Interviewer: What is the target?

Designer: It is a DUF6894 domain-containing protein from the Rhizobium/Agrobacterium group. The site combines a glutamate-rich helical face, neighbouring strands and a loop bearing both acidic and aromatic side chains.

Interviewer: The target sequence is: MPRYYFHVRDAEGLSVDFEGADFASDERACDEAKQAAKEMLAERILRDELLDGTMFEVFKSAGVLVAKIPLMSVMRFKLSISQRFDGRE

The starting binder, a nanobody numbered sequentially rather than by an antibody scheme, is: EVQLVESGGGLVQPGGSLRLSCAASGFTFSNAWMSWVRQAPGKGLEWIGRIDPGGTTDYNPSLQSLVTISRDNSKNTLYLQMNSLRAEDTATYYCARRFGYVLAAAYWGQGTTVTVSS

In silico complex, binder last:
Amino acid sequence: MPRYYFHVRDAEGLSVDFEGADFASDERACDEAKQAAKEMLAERILRDELLDGTMFEVFKSAGVLVAKIPLMSVMRFKLSISQRFDGRE
Amino acid sequence: EVQLVESGGGLVQPGGSLRLSCAASGFTFSNAWMSWVRQAPGKGLEWIGRIDPGGTTDYNPSLQSLVTISRDNSKNTLYLQMNSLRAEDTATYYCARRFGYVLAAAYWGQGTTVTVSS
Repeated sequence: MPRYYFHVRDAEGLSVDFEGADFASDERACDEAKQAAKEMLAERILRDELLDGTMFEVFKSAGVLVAKIPLMSVMRFKLSISQRFDGRE
Repeated sequence: EVQLVESGGGLVQPGGSLRLSCAASGFTFSNAWMSWVRQAPGKGLEWIGRIDPGGTTDYNPSLQSLVTISRDNSKNTLYLQMNSLRAEDTATYYCARRFGYVLAAAYWGQGTTVTVSS
């Protein structure tokens, strides 16, 4: 199984993942990074911590970039708009 | 606030055993992935292993015969058992609260120092 590395970039720089983990595919590795991002955001929100531009950078063996996943990109929210008219037919 | 306090370090003779503890607070320990990491003097960080909330472990292959990671969720405590210690195991040992497989986003303890010497 390919080995993936989950680096974290924020305003202070890049924190390198020296451990890595094996996943069957890029999709599985990215799904794991997204789950970790959700957990981290939840903790930051509960602690009233700054939600900044932190992102995960997912690399494959040999330094191949697979994806960049901003923490904020995993949020699901619904805009509650009191009235939005779009009655075109 | 997340706090991780490692303890149990000290001087041990070659061939000896030692159990390190990490007291955790400020998060739901029973839902957390945890790791042990070490840093020998003048060297980089070396991962030892990780443990998921259910107790499933994964180890650095070079260390797996020497170490066992366990957790006691009722005490919010992570453990590292080390056996057959050698001089090269002299290091500062860190407990880390991680987010799943993502170590780089972890919260870290202050470390506890293990010295293996005659």

How do they meet?

Designer: All structures and outcomes here are computed from predicted interfaces, not measured. The binder's CDR3 loop lays Phe99 and Tyr101 through Ala105 across the site, while its Arg97 pairs with target Glu43. Binder Arg50 and Arg98 form salt bridges with target Glu19, and framework residues Val37, Leu45, Trp47 and Trp108 gather around target Phe18.

Interviewer: What does A105F, in CDR3, do?

Designer: Computed binding goes down sharply. Binder Ala105 rests against target Met40 and Phe56, and with phenylalanine the nanobody cannot be placed reliably. The ring is probably too bulky for that space. The starting design remains the baseline.

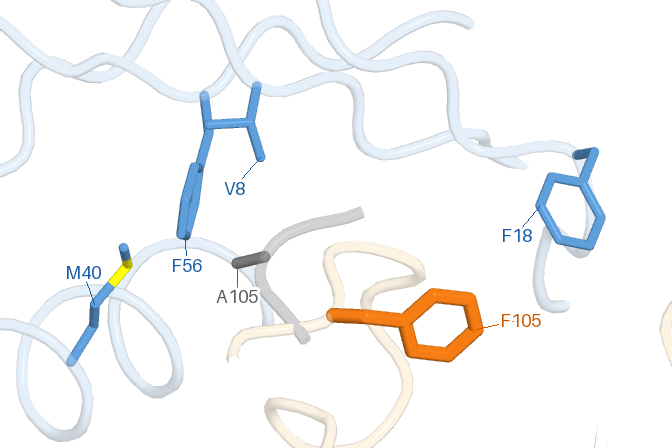
A105F is overlaid on the earlier pose near target Val8, Phe18, Met40 and Phe56, with the old side chain gray, the new one orange and target residues blue. Dashes in these pictures mark polar contacts in a single prediction; the description keeps to bonds found in a majority of the models.

Interviewer: And G100R, in the same loop?

Designer: The modelled interaction gets stronger, so this mutant becomes the baseline. Glycine only grazes target Glu32 and Glu39. Arginine forms salt bridges with both and lies along Gln35, Ala36 and Glu39. A long, positive side chain seems well matched to this acidic helix.

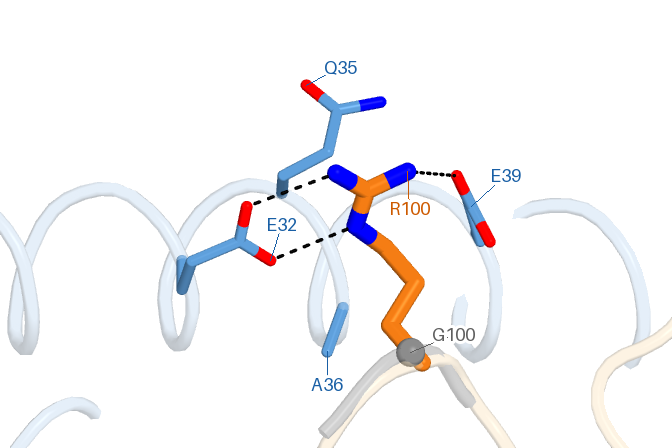
G100R is shown with target Glu32, Gln35, Ala36 and Glu39.

Interviewer: What about R97G, at the start of CDR3?

Designer: It scores far below the baseline. The salt bridge to target Glu43 disappears, and glycine makes no lasting contact in its place. Losing that charge pair is a likely cause, though glycine may also loosen the loop.

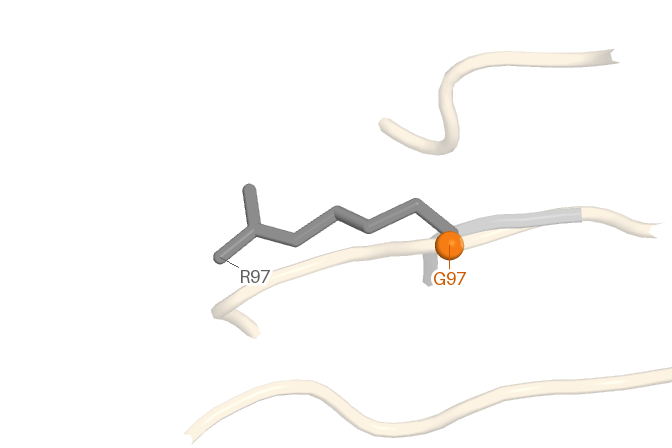
R97G is shown with the old binder overlaid on the new pose and no target residue near enough to draw.

Interviewer: How does F99Y fare?

Designer: Computed binding is essentially unchanged, and the baseline stays. Either ring sits against target Glu39, Met40 and Glu43. Tyrosine adds a hydrogen bond to Glu43, while binder Ala105 loses touch with Met40, so gain and loss may cancel.

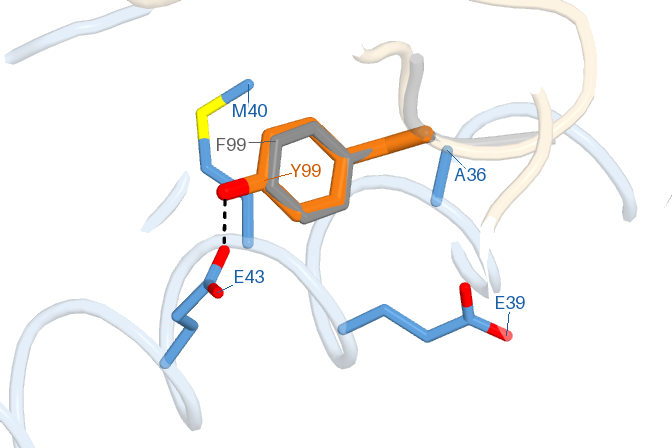
F99Y is shown with target Ala36, Glu39, Met40 and Glu43.

Interviewer: What happens with Y101R?

Designer: The modelled interaction gets weaker. Binder Tyr101 touches target Phe6, Ala21, Phe23 and Glu32. Arginine loses Phe6 but adds a salt bridge and a backbone hydrogen bond to Glu32. Apparently these cannot replace what tyrosine offers this largely nonpolar patch.

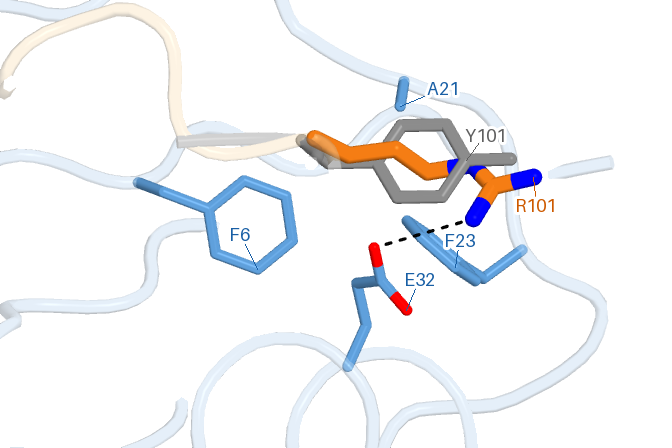
Y101R is shown with target Phe6, Ala21, Phe23 and Glu32.

Interviewer: And Y101P?

Designer: Computed binding drops steeply, and no dependable arrangement of the complex emerges. Proline lacks tyrosine's reach toward the target's aromatic rings, and its constrained backbone may distort CDR3.

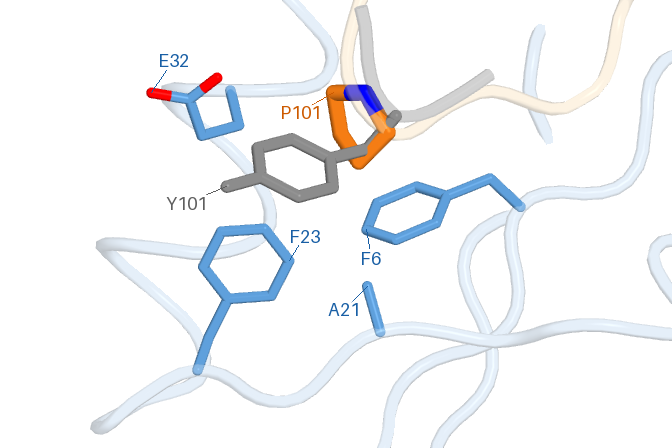
Y101P appears beside target Phe6, Ala21, Phe23 and Glu32.

Interviewer: What comes of R100Q/Y101F?

Designer: This mutant scores far below the baseline. Binder Gln100 hydrogen-bonds to target Glu39, but the salt bridges to Glu32 and Glu39 are gone. Binder Phe101 keeps the tyrosine's neighbours. That points toward the lost charge, although the missing hydroxyl could also matter, since the changes come together.

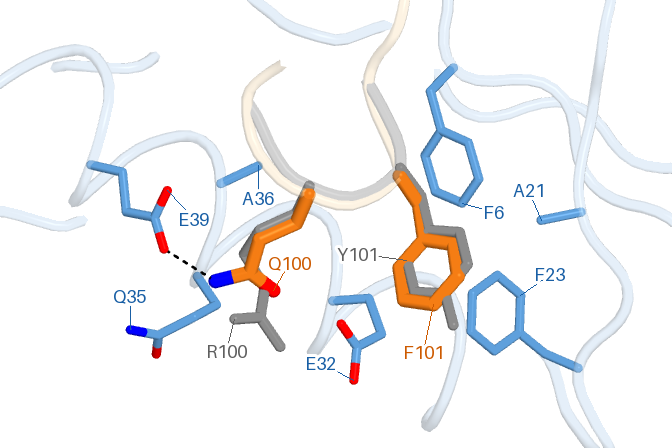
R100Q/Y101F is shown with target Phe6, Phe23, Glu32, Gln35 and Glu39.

Interviewer: What does S35D do, over in CDR1?

Designer: It makes the modelled interaction much weaker. Binder Ser35 only brushes target Glu19, and aspartate finds no stable partner. The contacts explain little, but a negative charge near Glu19 may repel it or disturb its pairing with the binder's arginines.

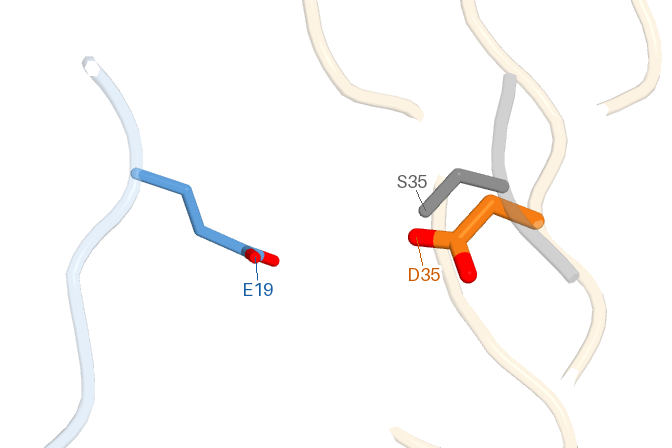
S35D is shown with target Glu19.

Interviewer: Back in CDR3, how about F99K?

Designer: Computed binding falls a long way, and the prediction gives no trustworthy placement. Lysine might seem suited to target Glu39 and Glu43, but it probably cannot replace the broad ring that covers them and Met40.

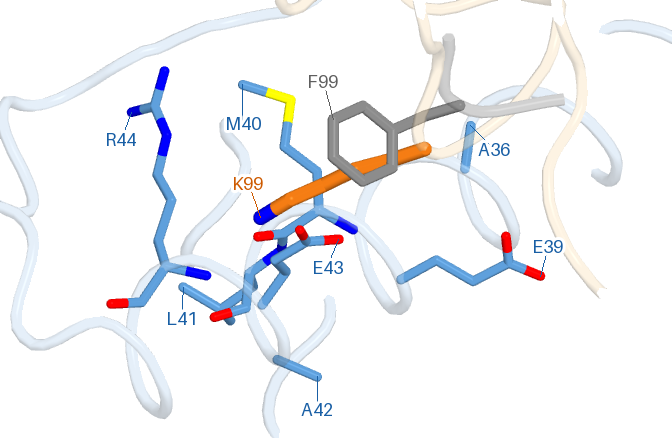
F99K is overlaid on the earlier pose near target Glu39, Met40, Glu43 and Arg44.

Interviewer: And Y101L/V102F?

Designer: The pair scores far below the baseline. Binder Leu101 keeps target Phe23 and Glu32 but loses Phe6 and Ala21. Binder Phe102 retains valine's contacts with target Phe6, Ala36 and Phe56, adding Glu32 and Ala33. Lost coverage at 101, crowding at 102 or both could be responsible.

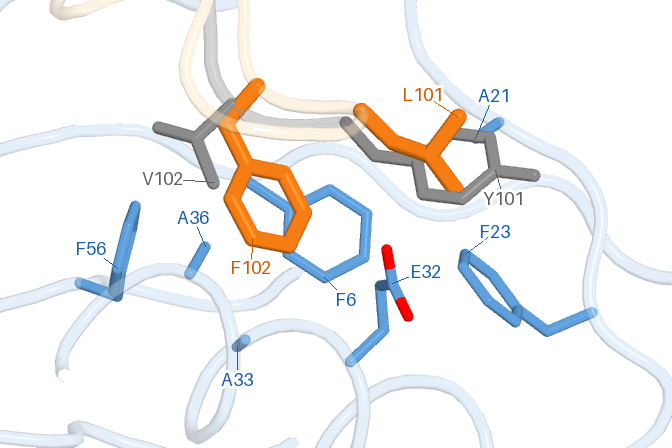
Y101L/V102F is shown with target Phe6, Phe23, Glu32, Ala36 and Phe56.

Interviewer: What is the result of F99M?

Designer: Computed binding goes down. Methionine still reaches target Glu39 and Met40 but no longer Glu43, and binder Tyr101 parts from target Phe6. A flexible nonpolar chain seems only a partial substitute for the ring.

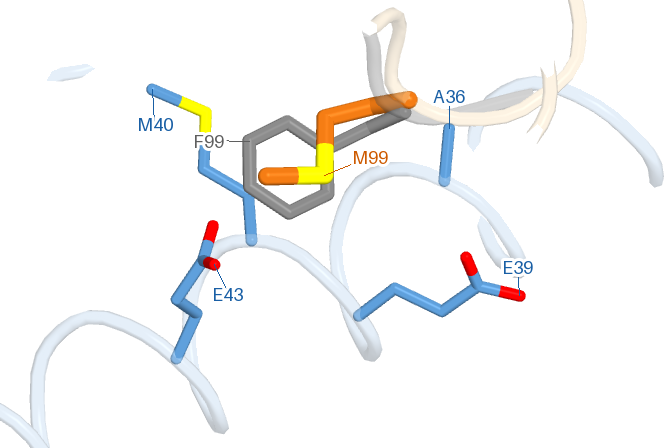
F99M appears beside target Ala36, Glu39, Met40 and Glu43.

Interviewer: And F99Q?

Designer: The modelled interaction gets far weaker. Glutamine hydrogen-bonds to target Glu43, but its close packing shrinks to Met40. Binder Arg97 also ends up near target Arg47, a like charge. A hydrogen bond apparently does not compensate for losing the aromatic surface.

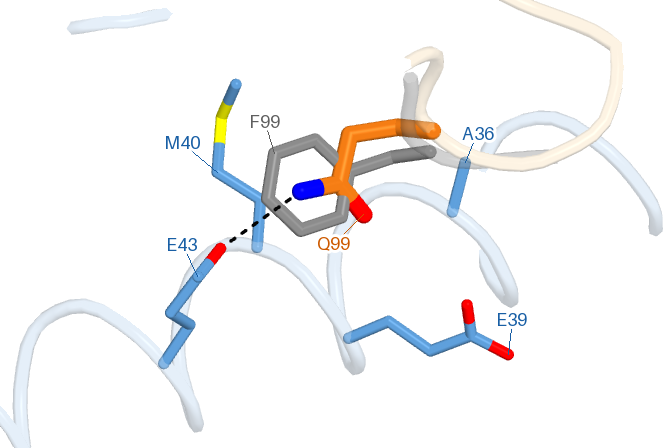
F99Q is shown with target Ala36, Glu39, Met40 and Glu43.

Interviewer: How does F99Y/A105G compare?

Designer: It scores about level with the baseline and is not carried forward. Tyrosine adds contact with target Ala36 and a hydrogen bond to Glu43, while glycine gives up alanine's contacts with target Val8 and Met40. Since F99Y alone is also neutral, the methyl group at binder position 105 seems dispensable.

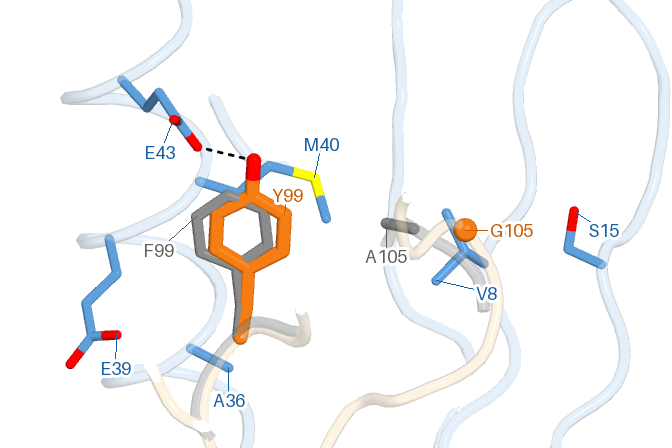
F99Y/A105G is shown with target Val8, Ser15, Ala36, Met40 and Glu43.

Interviewer: What about F99Y/L103I?

Designer: Computed binding goes up, and both changes join G100R in the baseline. Tyrosine again touches target Ala36 and hydrogen-bonds to Glu43. At binder position 103, leucine's contact with target Phe18 gives way to isoleucine's with Asp17 and Glu19. F99Y alone makes no clear difference, so isoleucine probably supplies the gain, by itself or together with tyrosine. Its branching near the backbone may fit this target loop better.

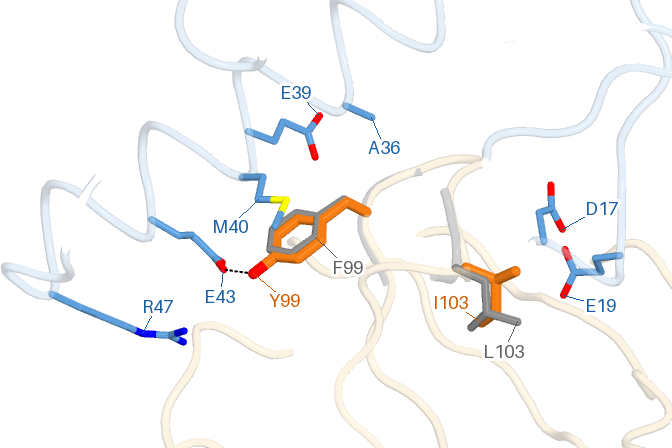
F99Y/L103I is shown with target Asp17, Glu19, Ala36, Met40 and Glu43.

Interviewer: What happens with Y99N/Y101N?

Designer: The modelled interaction becomes much weaker, and the binder's position is uncertain. Short, polar asparagines presumably cannot cover the surfaces around target Met40 and Phe23 as the tyrosines do, though their separate effects are unknown.

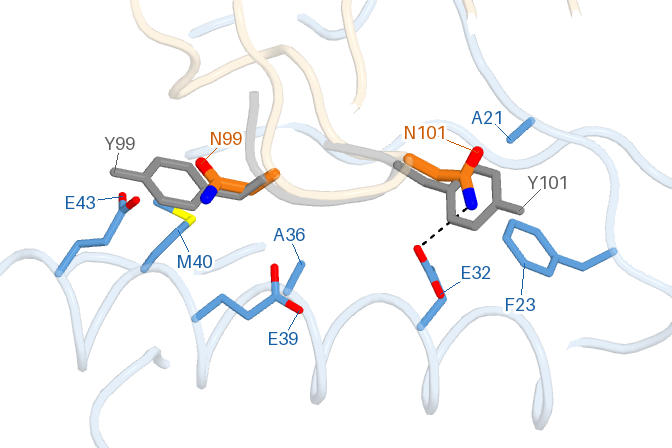
Y99N/Y101N is shown with target Phe23, Glu32, Glu39, Met40 and Glu43.

Interviewer: And Y99W?

Designer: It scores above the baseline and replaces it. Tryptophan lies against target Glu39, Met40 and Glu43, without tyrosine's hydrogen bond or Ala36 contact. Nearby contacts shift too: binder Tyr101 gains a backbone hydrogen bond to target Glu32, and binder Ala104 reaches target His7, while binder Ala105 leaves Met40. The larger ring, or the way the loop settles around it, may explain the gain.

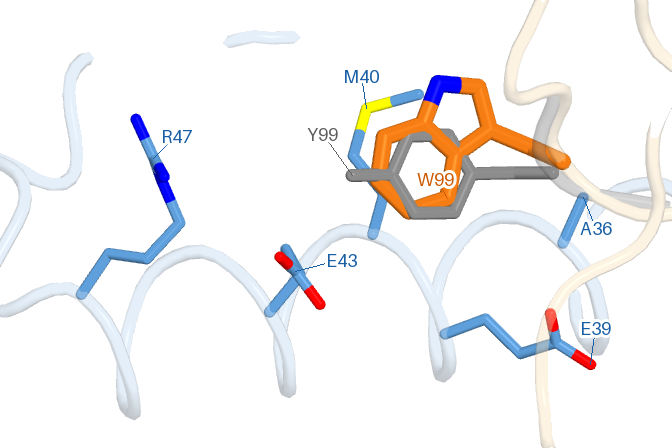
Y99W is shown with target Ala36, Glu39, Met40, Glu43 and Arg47.

Interviewer: What does R100Y do?

Designer: Computed binding goes down heavily. In this baseline, binder Arg100 touches target Glu32 and Gln35 and forms a salt bridge with Glu32. Tyrosine touches both, plus Ala36 and Glu39, but cannot make that bridge. Charge appears to matter more here than added contact.

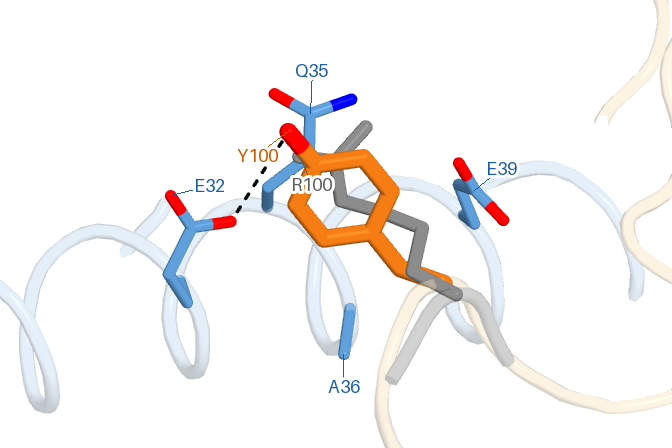
R100Y appears beside target Glu32, Gln35, Ala36 and Glu39.

Interviewer: Which design comes out best overall?

Designer: The mutant carrying F99W/G100R/L103I. It scores far above the starting nanobody, and its interface is predicted with confidence. Its sequence is: EVQLVESGGGLVQPGGSLRLSCAASGFTFSNAWMSWVRQAPGKGLEWIGRIDPGGTTDYNPSLQSLVTISRDNSKNTLYLQMNSLRAEDTATYYCARRWRYVIAAAYWGQGTTVTVSS

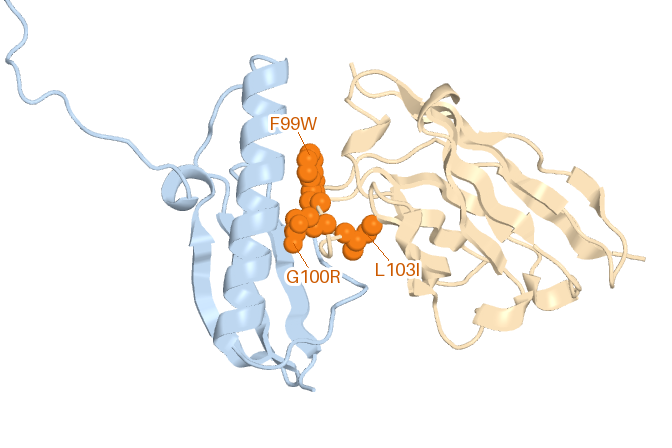
The final complex shows the target in pale blue and the binder in pale orange, with the F99W/G100R/L103I side chains as orange spheres.

Interviewer: So what does this target want from a binder?

Designer: The predictions favor a CDR3 that places positive charges and aromatic rings at distinct positions. Arginine suits binder positions 97 and 100, opposite target Glu43 and Glu32. Position 99 prefers a broad ring over target Glu39, Met40 and Glu43, with tryptophan the best of those tried. Position 101 does best as tyrosine, beside target Phe23.

Further along, the favored loop has compact nonpolar side chains: Val102 against target Phe6, Ala36 and Phe56, Ile103 along target Asp17 to Glu19, and small residues at 104 and 105 near the strands. The binder's framework still covers target Phe18, and its Arg50 and Arg98 still pair with target Glu19, although no mutant tests those residues directly.

The predictions argue against bulk at binder position 105, proline at 101, aspartate at 35 and removing the charge at 97 or 100. They also discourage trading the rings at 99 and 101 for polar or positive side chains, even with target glutamates close by.